Student: How does a binder grip a helical surface where leucines and alanines lie among arginines and acidic residues? It has to cover the greasy parts while accommodating the charges around them. The target is 4a-hydroxytetrahydrobiopterin dehydratase from the Terrabacteria group, and the binder is a nanobody.

Target sequence: MDWEERENPKRLVKTFAFPNFREALDFANRVGALAERENHHPRLTVEWGRVTVEWWTHSAGGVTEKDREMARLTDALLQR

Starting nanobody: EVKLVESGGGLVQPGGSLRLSCAASGRTLDILGWGWYRQTPGKQRDLVAGILLLGYIEYGDSVKGRFTISRDNTKNTVYLQMNSLKPEDTAVYYCAAEVLRPRELRLIDYWGQGTQVTVSS

A model of the two together, with the target as the first chain:
Amino acid sequence: MDWEERENPKRLVKTFAFPNFREALDFANRVGALAERENHHPRLTVEWGRVTVEWWTHSAGGVTEKDREMARLTDALLQR
Amino acid sequence: EVKLVESGGGLVQPGGSLRLSCAASGRTLDILGWGWYRQTPGKQRDLVAGILLLGYIEYGDSVKGRFTISRDNTKNTVYLQMNSLKPEDTAVYYCAAEVLRPRELRLIDYWGQGTQVTVSS
């Protein structure tokens, strides 16, 4: 699945599916660790079997190249 | 490159305690998480405990309540406090670091050489 661009605020959004809540939470925690390392933070929504990740740059009011980089790094968390 | 060195293994009687240490060196700023795994001959490595950069912790079912993982960021060191040890805890214990490689866009695991823990009368 590719990242979607949504409005209000303009942002990159992707939903990731997992078998249960524990695996969803594990993934969300990895996104959090990535965010802290990069000092750039997303909105995260964690629910049973699902994590929605949203990237945007508050100071810019929308999507910047950093957000596109973070989206690529977020996808990389699923690659080994 | 990340290099991991374990220490603290040894022989201990049932009911005893040991504390394992894992010191990391190299490109440690890329580490997203740490883990302790154990392996007996002929079996795959099993997760014992994991801790992510922001403190999220996971334990294997057989060690929950007896083992505690912790981390000292100032020393780039991860610890495993093992209490109430049982003969079935006998294994080689490995430290691992989970690194996200930006250019390869994937997670890479780095492993230590392992330290033997033996629980026997």
């Amino acid at each position: 699945m590719d990242w979607e661009e949504r409005e209000n605020p303009k942002r990159l959004v992707k939903t990731f599916a997992f078998p249960n809540f524990r695996e969803a939470l594990d993934f969300a925690n990895r996104v959090g660790a990535l965010a802290e390392r990069e000092n750039h933070h997303p909105r995260l929504t964690v629910e049973w079997g699902r994590v929605t990740v949203e990237w945007w740059t508050h100071s810019a009011g929308g999507v910047t190249e950093k957000d596109r980089e973070m989206a690529r790094l977020t996808d990389a968390l699923l690659q080994r | 490159e990340v290099k991991l060195v374990e220490s603290g293994g040894g022989l201990v009687q049932p009911g005893g305690s040991l504390r394992l240490s894992c010191a990391a060196s190299g490109r440690t700023l890329d580490i997203l998480g740490w883990g302790w795994y154990r392996q007996t001959p002929g079996k795959q490595r099993d997760l014992v405990a994991g801790i992510l950069l922001l403190g999220y912790i996971e334990y294997g079912d057989s060690v929950k309540g007896r083992f505690t993982i912790s981390r000292d960021n100032t020393k780039n060191t991860v610890y495993l406090q093992m209490n109430s040890l049982k003969p079935e805890d006998t294994a080689v214990y490995y430290c691992a670091a989970e690194v996200l490689r930006p250019r390869e866009l994937r997670l890479i695991d780095y492993w230590g050489q392992g330290t033997q823990v033996t629980v026997s009368s």

Tutor: Every verdict on binding here, like every structure, comes from computation rather than measurement. Residues are numbered sequentially along each chain, not by an antibody scheme. Each step makes one mutation in the best design so far, and only improvements are carried forward.

Student: What does L107->W do in the binder's CDR3 loop?

Tutor: The modelled interaction gets weaker. Leucine rests against target L77 and R80 and makes a backbone-to-backbone hydrogen bond with Q79. The tryptophan variant cannot be placed reliably, so crowding by the larger ring is only a guess.

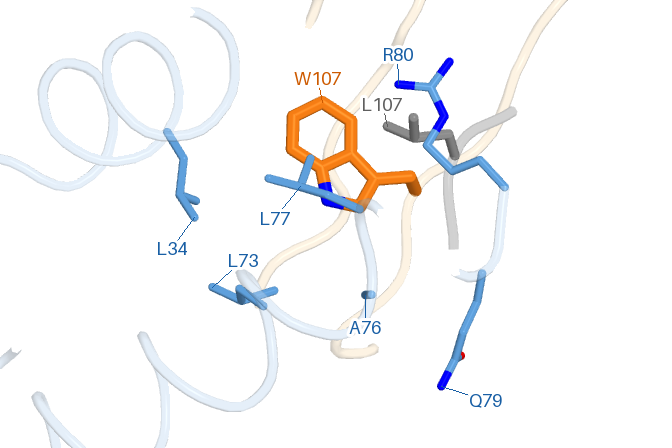
L107->W, with the old side chain gray, the new one orange, and target residues, including L77, Q79 and R80, blue. In every panel, a dashed line is a polar contact in that particular model; the description keeps to bonds found in a majority of the models.

Student: And E58->Y, in CDR2?

Tutor: That strengthens the modelled interaction, so it is kept. Glutamate forms a salt bridge with target R22 but also sits near the negative charge of D26. Tyrosine gives up both and hydrogen-bonds to target R30. This step alone cannot separate the value of adding tyrosine from that of removing glutamate.

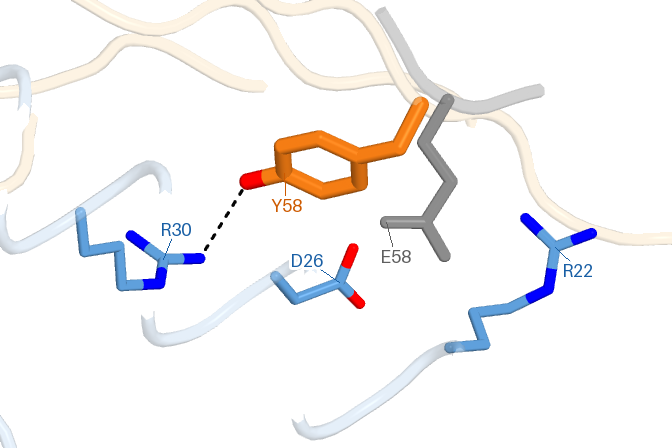
E58->Y beside target R22, D26 and R30.

Student: What about L52->W in the same loop?

Tutor: The modelled interaction becomes far weaker. Leucine lies against target N29 and R30, whereas tryptophan yields no trustworthy arrangement of the complex. Perhaps there is too little room against the helix for a double ring.

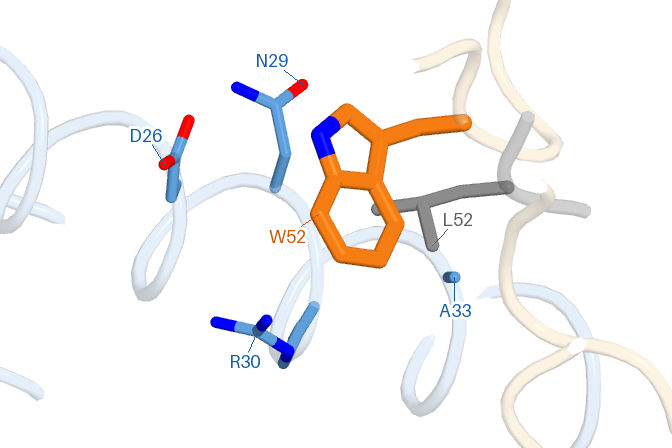
L52->W with target D26, N29, R30 and A33.

Student: How does L105->W fare in CDR3?

Tutor: The modelled interaction is about the same, so leucine stays. Its contact with target R72 gives way to a light brush against A76 and Q79, and other binder residues lose packing on target G32, L34 and L73. The contacts don't explain why those losses cost so little.

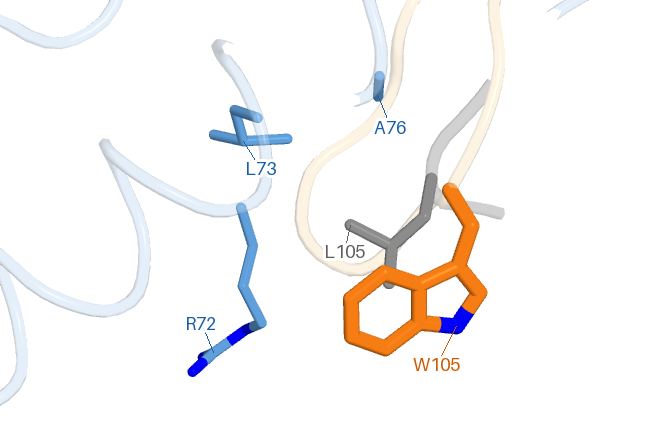
L105->W near target R72, L73 and A76.

Student: What happens with Y58->P?

Tutor: There is little change in the modelled interaction. Tyrosine's hydrogen bond to target R30 disappears, proline makes no lasting contact, and binder L54 loses its packing on target A33. That suggests the earlier gain owes more to removing glutamate than to the new bond. Tyrosine remains.

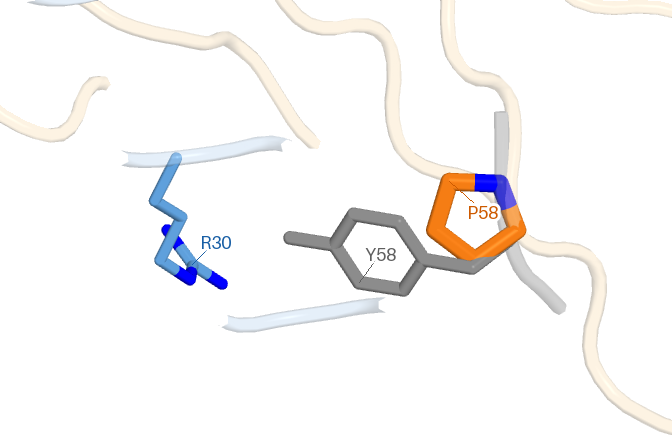
Y58->P with target R30.

Student: In CDR1, what does D30->N do?

Tutor: It leaves the modelled interaction essentially unchanged. Aspartate has a backbone hydrogen bond with target R37, which asparagine only grazes. Binder L32 and L100 also lose contacts with that arginine, while binder Y56 gains one with target L25. The arrangement around R37 seems able to loosen at little cost.

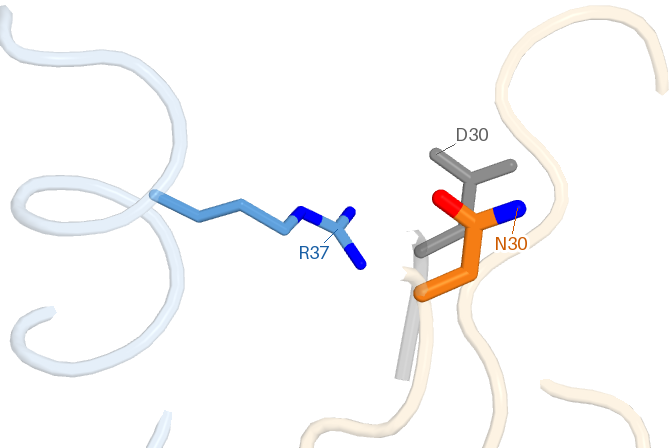
D30->N next to target R37.

Student: And reversing the charge, with D30->K?

Tutor: The modelled interaction again holds steady. Lysine hardly reaches target R37. Binder positions 30 and 100 lose their backbone hydrogen bonds to it, but binder I31 gains one, which may compensate. Since acidic, neutral and basic residues fare alike, charge appears unimportant here.

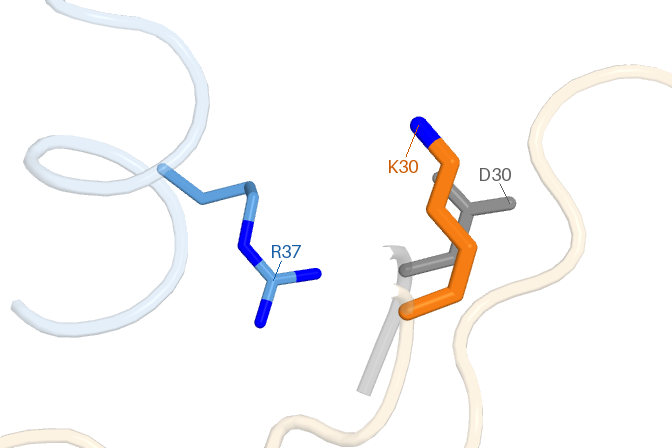
D30->K next to target R37.

Student: What comes of L100->I in CDR3?

Tutor: No real shift in the modelled interaction. Leucine contacts target L34, L73, A76 and L77 and has a backbone hydrogen bond with R37. Isoleucine preserves all but the L34 contact. Being equally large and similarly greasy, it plausibly covers the patch just as well.

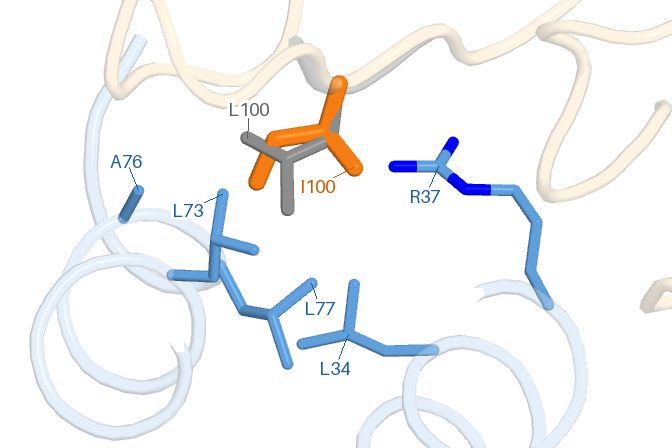
L100->I among target L34, R37, L73, A76 and L77.

Student: What about P102->R, further along that loop?

Tutor: The modelled interaction gets stronger, and R102 joins Y58 in the best design so far. Proline leans on target L73, whereas arginine forms salt bridges with E38 and E69, despite approaching the positive R37. A polar partner may suit those acids, though replacing proline also frees the backbone.

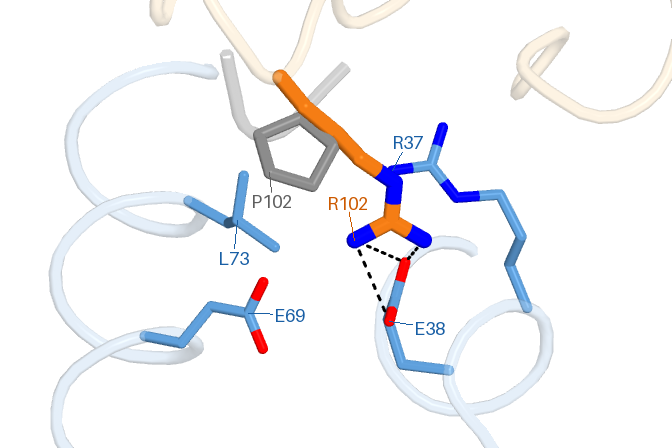
P102->R with target R37, E38, E69 and L73.

Student: How does R106->Q compare with that design?

Tutor: The modelled interaction is much the same. Arginine lies along target Q79 and R80, while glutamine only skims them and A76. Binder L32 also picks up a contact with target L34. A positive charge is apparently dispensable at this CDR3 position.

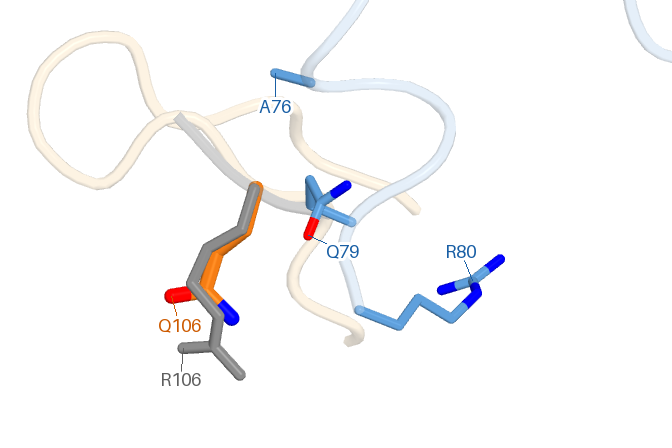
R106->Q near target A76, Q79 and R80.

Student: What if position 58 becomes acidic again, with Y58->D?

Tutor: The modelled interaction hardly moves. Aspartate loses the hydrogen bond to target R30 and finds no stable partner. Tyrosine, proline and aspartate are therefore all acceptable, and negative charge alone cannot explain glutamate's poorer showing. Its longer reach may be what brings the charge close to target D26.

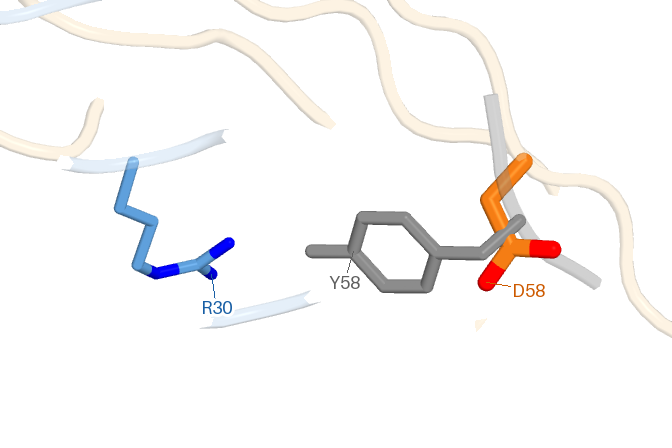
Y58->D with target R30.

Student: What does L52->Q do?

Tutor: It weakens the modelled interaction. Glutamine keeps leucine's contact with target N29 and hydrogen-bonds to D26 and to the backbone of D26 and R30. However, the packing on R30 goes, as do binder Y58's bond to it and binder L32's contact with target R37. Polar groups must shed water to bond at an interface, so the new bonds may not repay the lost packing.

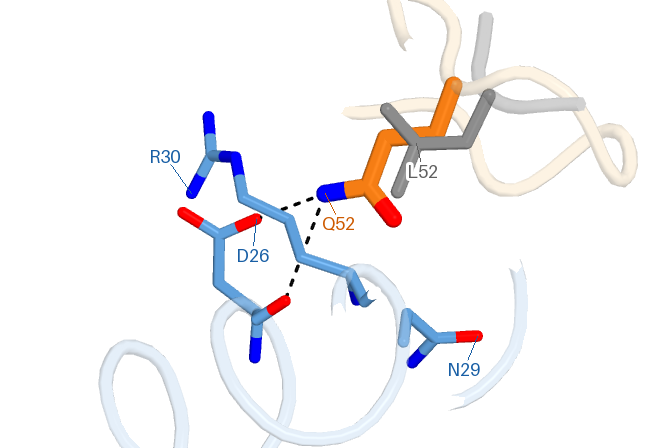
L52->Q against target D26, N29 and R30.

Student: And L107->Y?

Tutor: The modelled interaction is far weaker. Tyrosine contacts target L73, A76 and L77 and hydrogen-bonds to the L73 backbone, but loses leucine's R80 contact and the backbone bond with Q79. Binder L32 and L53 also come away from target A33. Both aromatic replacements do poorly, which suggests that a large ring here disturbs how the whole nanobody sits.

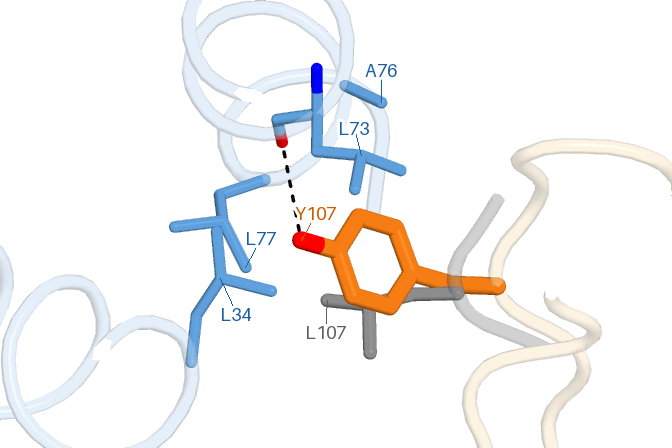
L107->Y, with the old binder laid onto the new pose, beside target L34, L73, A76 and L77.

Student: What is the effect of R102->S?

Tutor: The modelled interaction stays about level, and arginine is retained. Serine replaces the salt bridges to target E38 and E69 with a hydrogen bond to E69, and avoids the like charge of R37. So the bridges look optional. The advantage over proline may come from any polar contact with E69, or from a freer backbone.

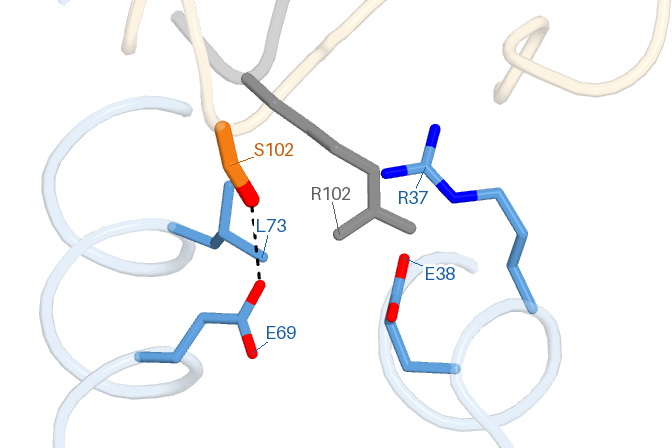
R102->S with target R37, E38, E69 and L73.

Student: How about E98->Q, near the start of CDR3?

Tutor: A weaker modelled interaction results. Glutamate forms salt bridges with target R30 and R80, while glutamine manages only a hydrogen bond to R30. The side chains are nearly identical in shape, so this is good evidence that the negative charge itself matters between those arginines.

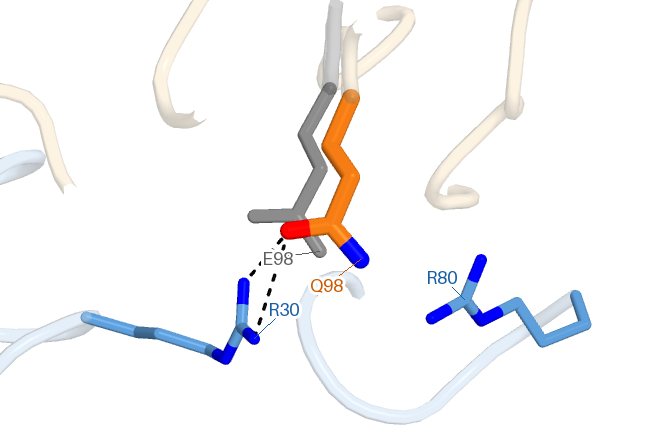
E98->Q with target R30 and R80.

Student: Back in CDR2, what does L54->N do?

Tutor: The modelled interaction gets far stronger, and N54 enters the best design so far. Leucine touches target G32, A33 and E36. Asparagine still sits on G32 and A33, and adds hydrogen bonds to the side chain and backbone of N29. Glycine leaves a helix's backbone exposed, which probably suits a short amide. The gain comes even though binder Y56 lets go of target D26, and binder L100 of target L34.

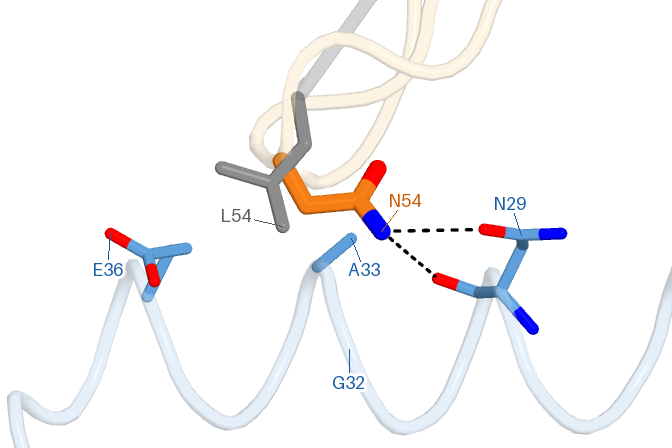
L54->N against target N29, G32, A33 and E36.

Student: What happens with L100->W?

Tutor: It makes the modelled interaction far weaker. Tryptophan keeps contact with target L73 and A76, reaches L34 and hydrogen-bonds to E38, but loses leucine's L77 contact and backbone bond with R37. Binder D30 trades its own backbone bond to that arginine for a salt bridge, and binder R106 leaves target Q79. Since isoleucine is tolerated, excess bulk is the likely cause.

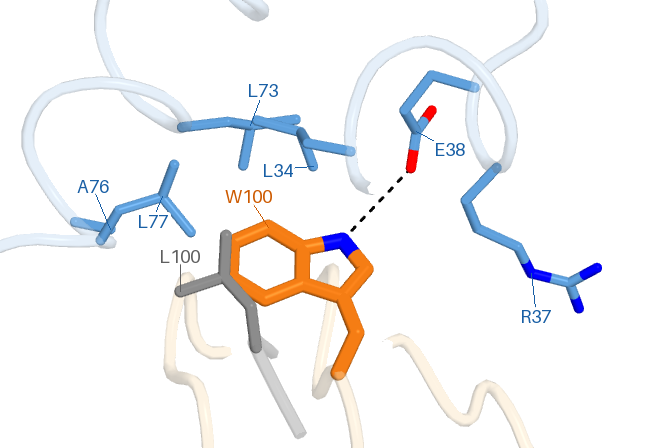
L100->W among target L34, R37, E38, L73, A76 and L77.

Student: And L29->D, in CDR1?

Tutor: The modelled interaction is practically unaltered. Both leucine and aspartate make only glancing contact with target R37. An opposite charge seems to offer little when it sits too far out to form a salt bridge.

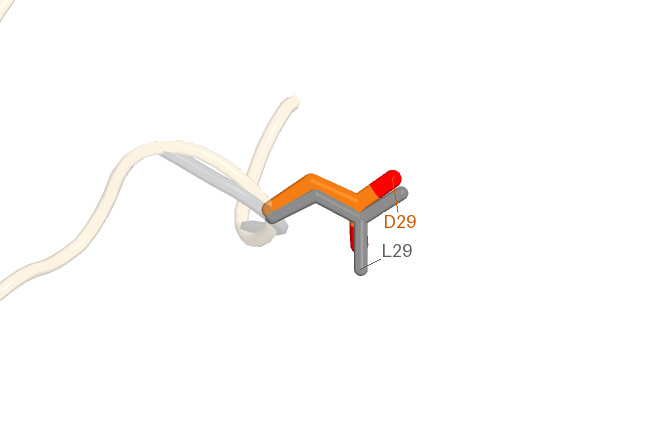
L29->D, with no target residue close enough to be drawn.

Student: What does R106->N do?

Tutor: The modelled interaction weakens sharply. Arginine's packing on target Q79 and R80 is lost, and asparagine merely brushes L73 and A76. Farther away, binder L32 and L53 lose target A33, and CDR1 rearranges its bonds to target R37. Glutamine is tolerated here, albeit in a design without N54, so the shorter side chain is a likelier culprit than the missing charge.

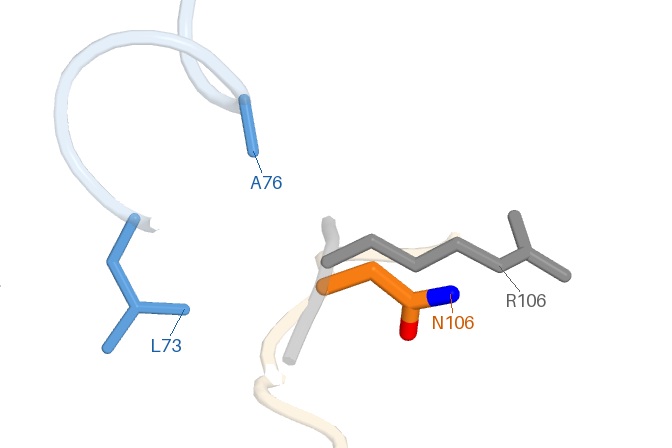
R106->N, with the old binder laid onto the new pose, near target L73 and A76.

Student: Which design comes out best overall?

Tutor: The one carrying E58->Y, P102->R and L54->N. Its modelled interaction is far stronger than that of the start, and its interface is predicted with confidence.

Final nanobody: EVKLVESGGGLVQPGGSLRLSCAASGRTLDILGWGWYRQTPGKQRDLVAGILLNGYIYYGDSVKGRFTISRDNTKNTVYLQMNSLKPEDTAVYYCAAEVLRRRELRLIDYWGQGTQVTVSS

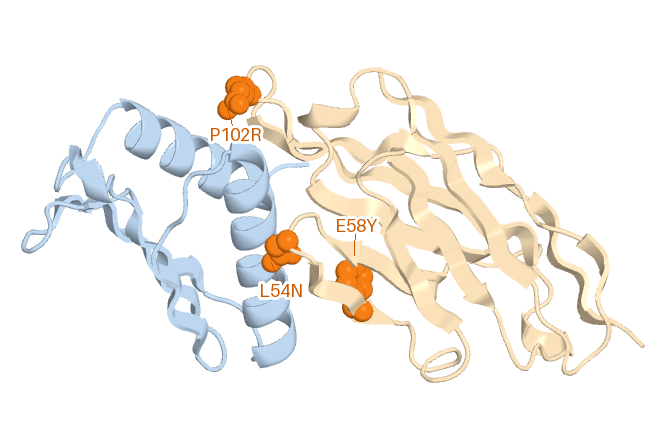
The whole final complex, with the target pale blue, the binder pale orange, and the changed side chains N54, Y58 and R102 as orange spheres.

Student: So what does this target want from a binder?

Tutor: The predictions favor medium-sized aliphatic side chains with a few well-placed polar groups. In CDR3, that means leucine or isoleucine at 100 over target L73, A76 and L77, leucine at 107 against target L77 and R80, and glutamate at 98 bridging target R30 and R80. Binder position 106 does best with a long side chain, arginine or glutamine, and 102 with a polar one that reaches target E69.

In CDR2, they favor leucine at 52 against target N29 and R30, and asparagine at 54 bonding to target N29. Binder L32, L53 and D109 also make contacts, but no mutation tests them. Binder positions 29, 30 and 105 tolerate the changes tried.

The binder residues to avoid, on these predictions, are large aromatics at 52, 100 and 107, glutamine at 52 or 98, asparagine at 106, glutamate at 58 and proline at 102. A new hydrogen bond looks most useful when the main packing around it survives.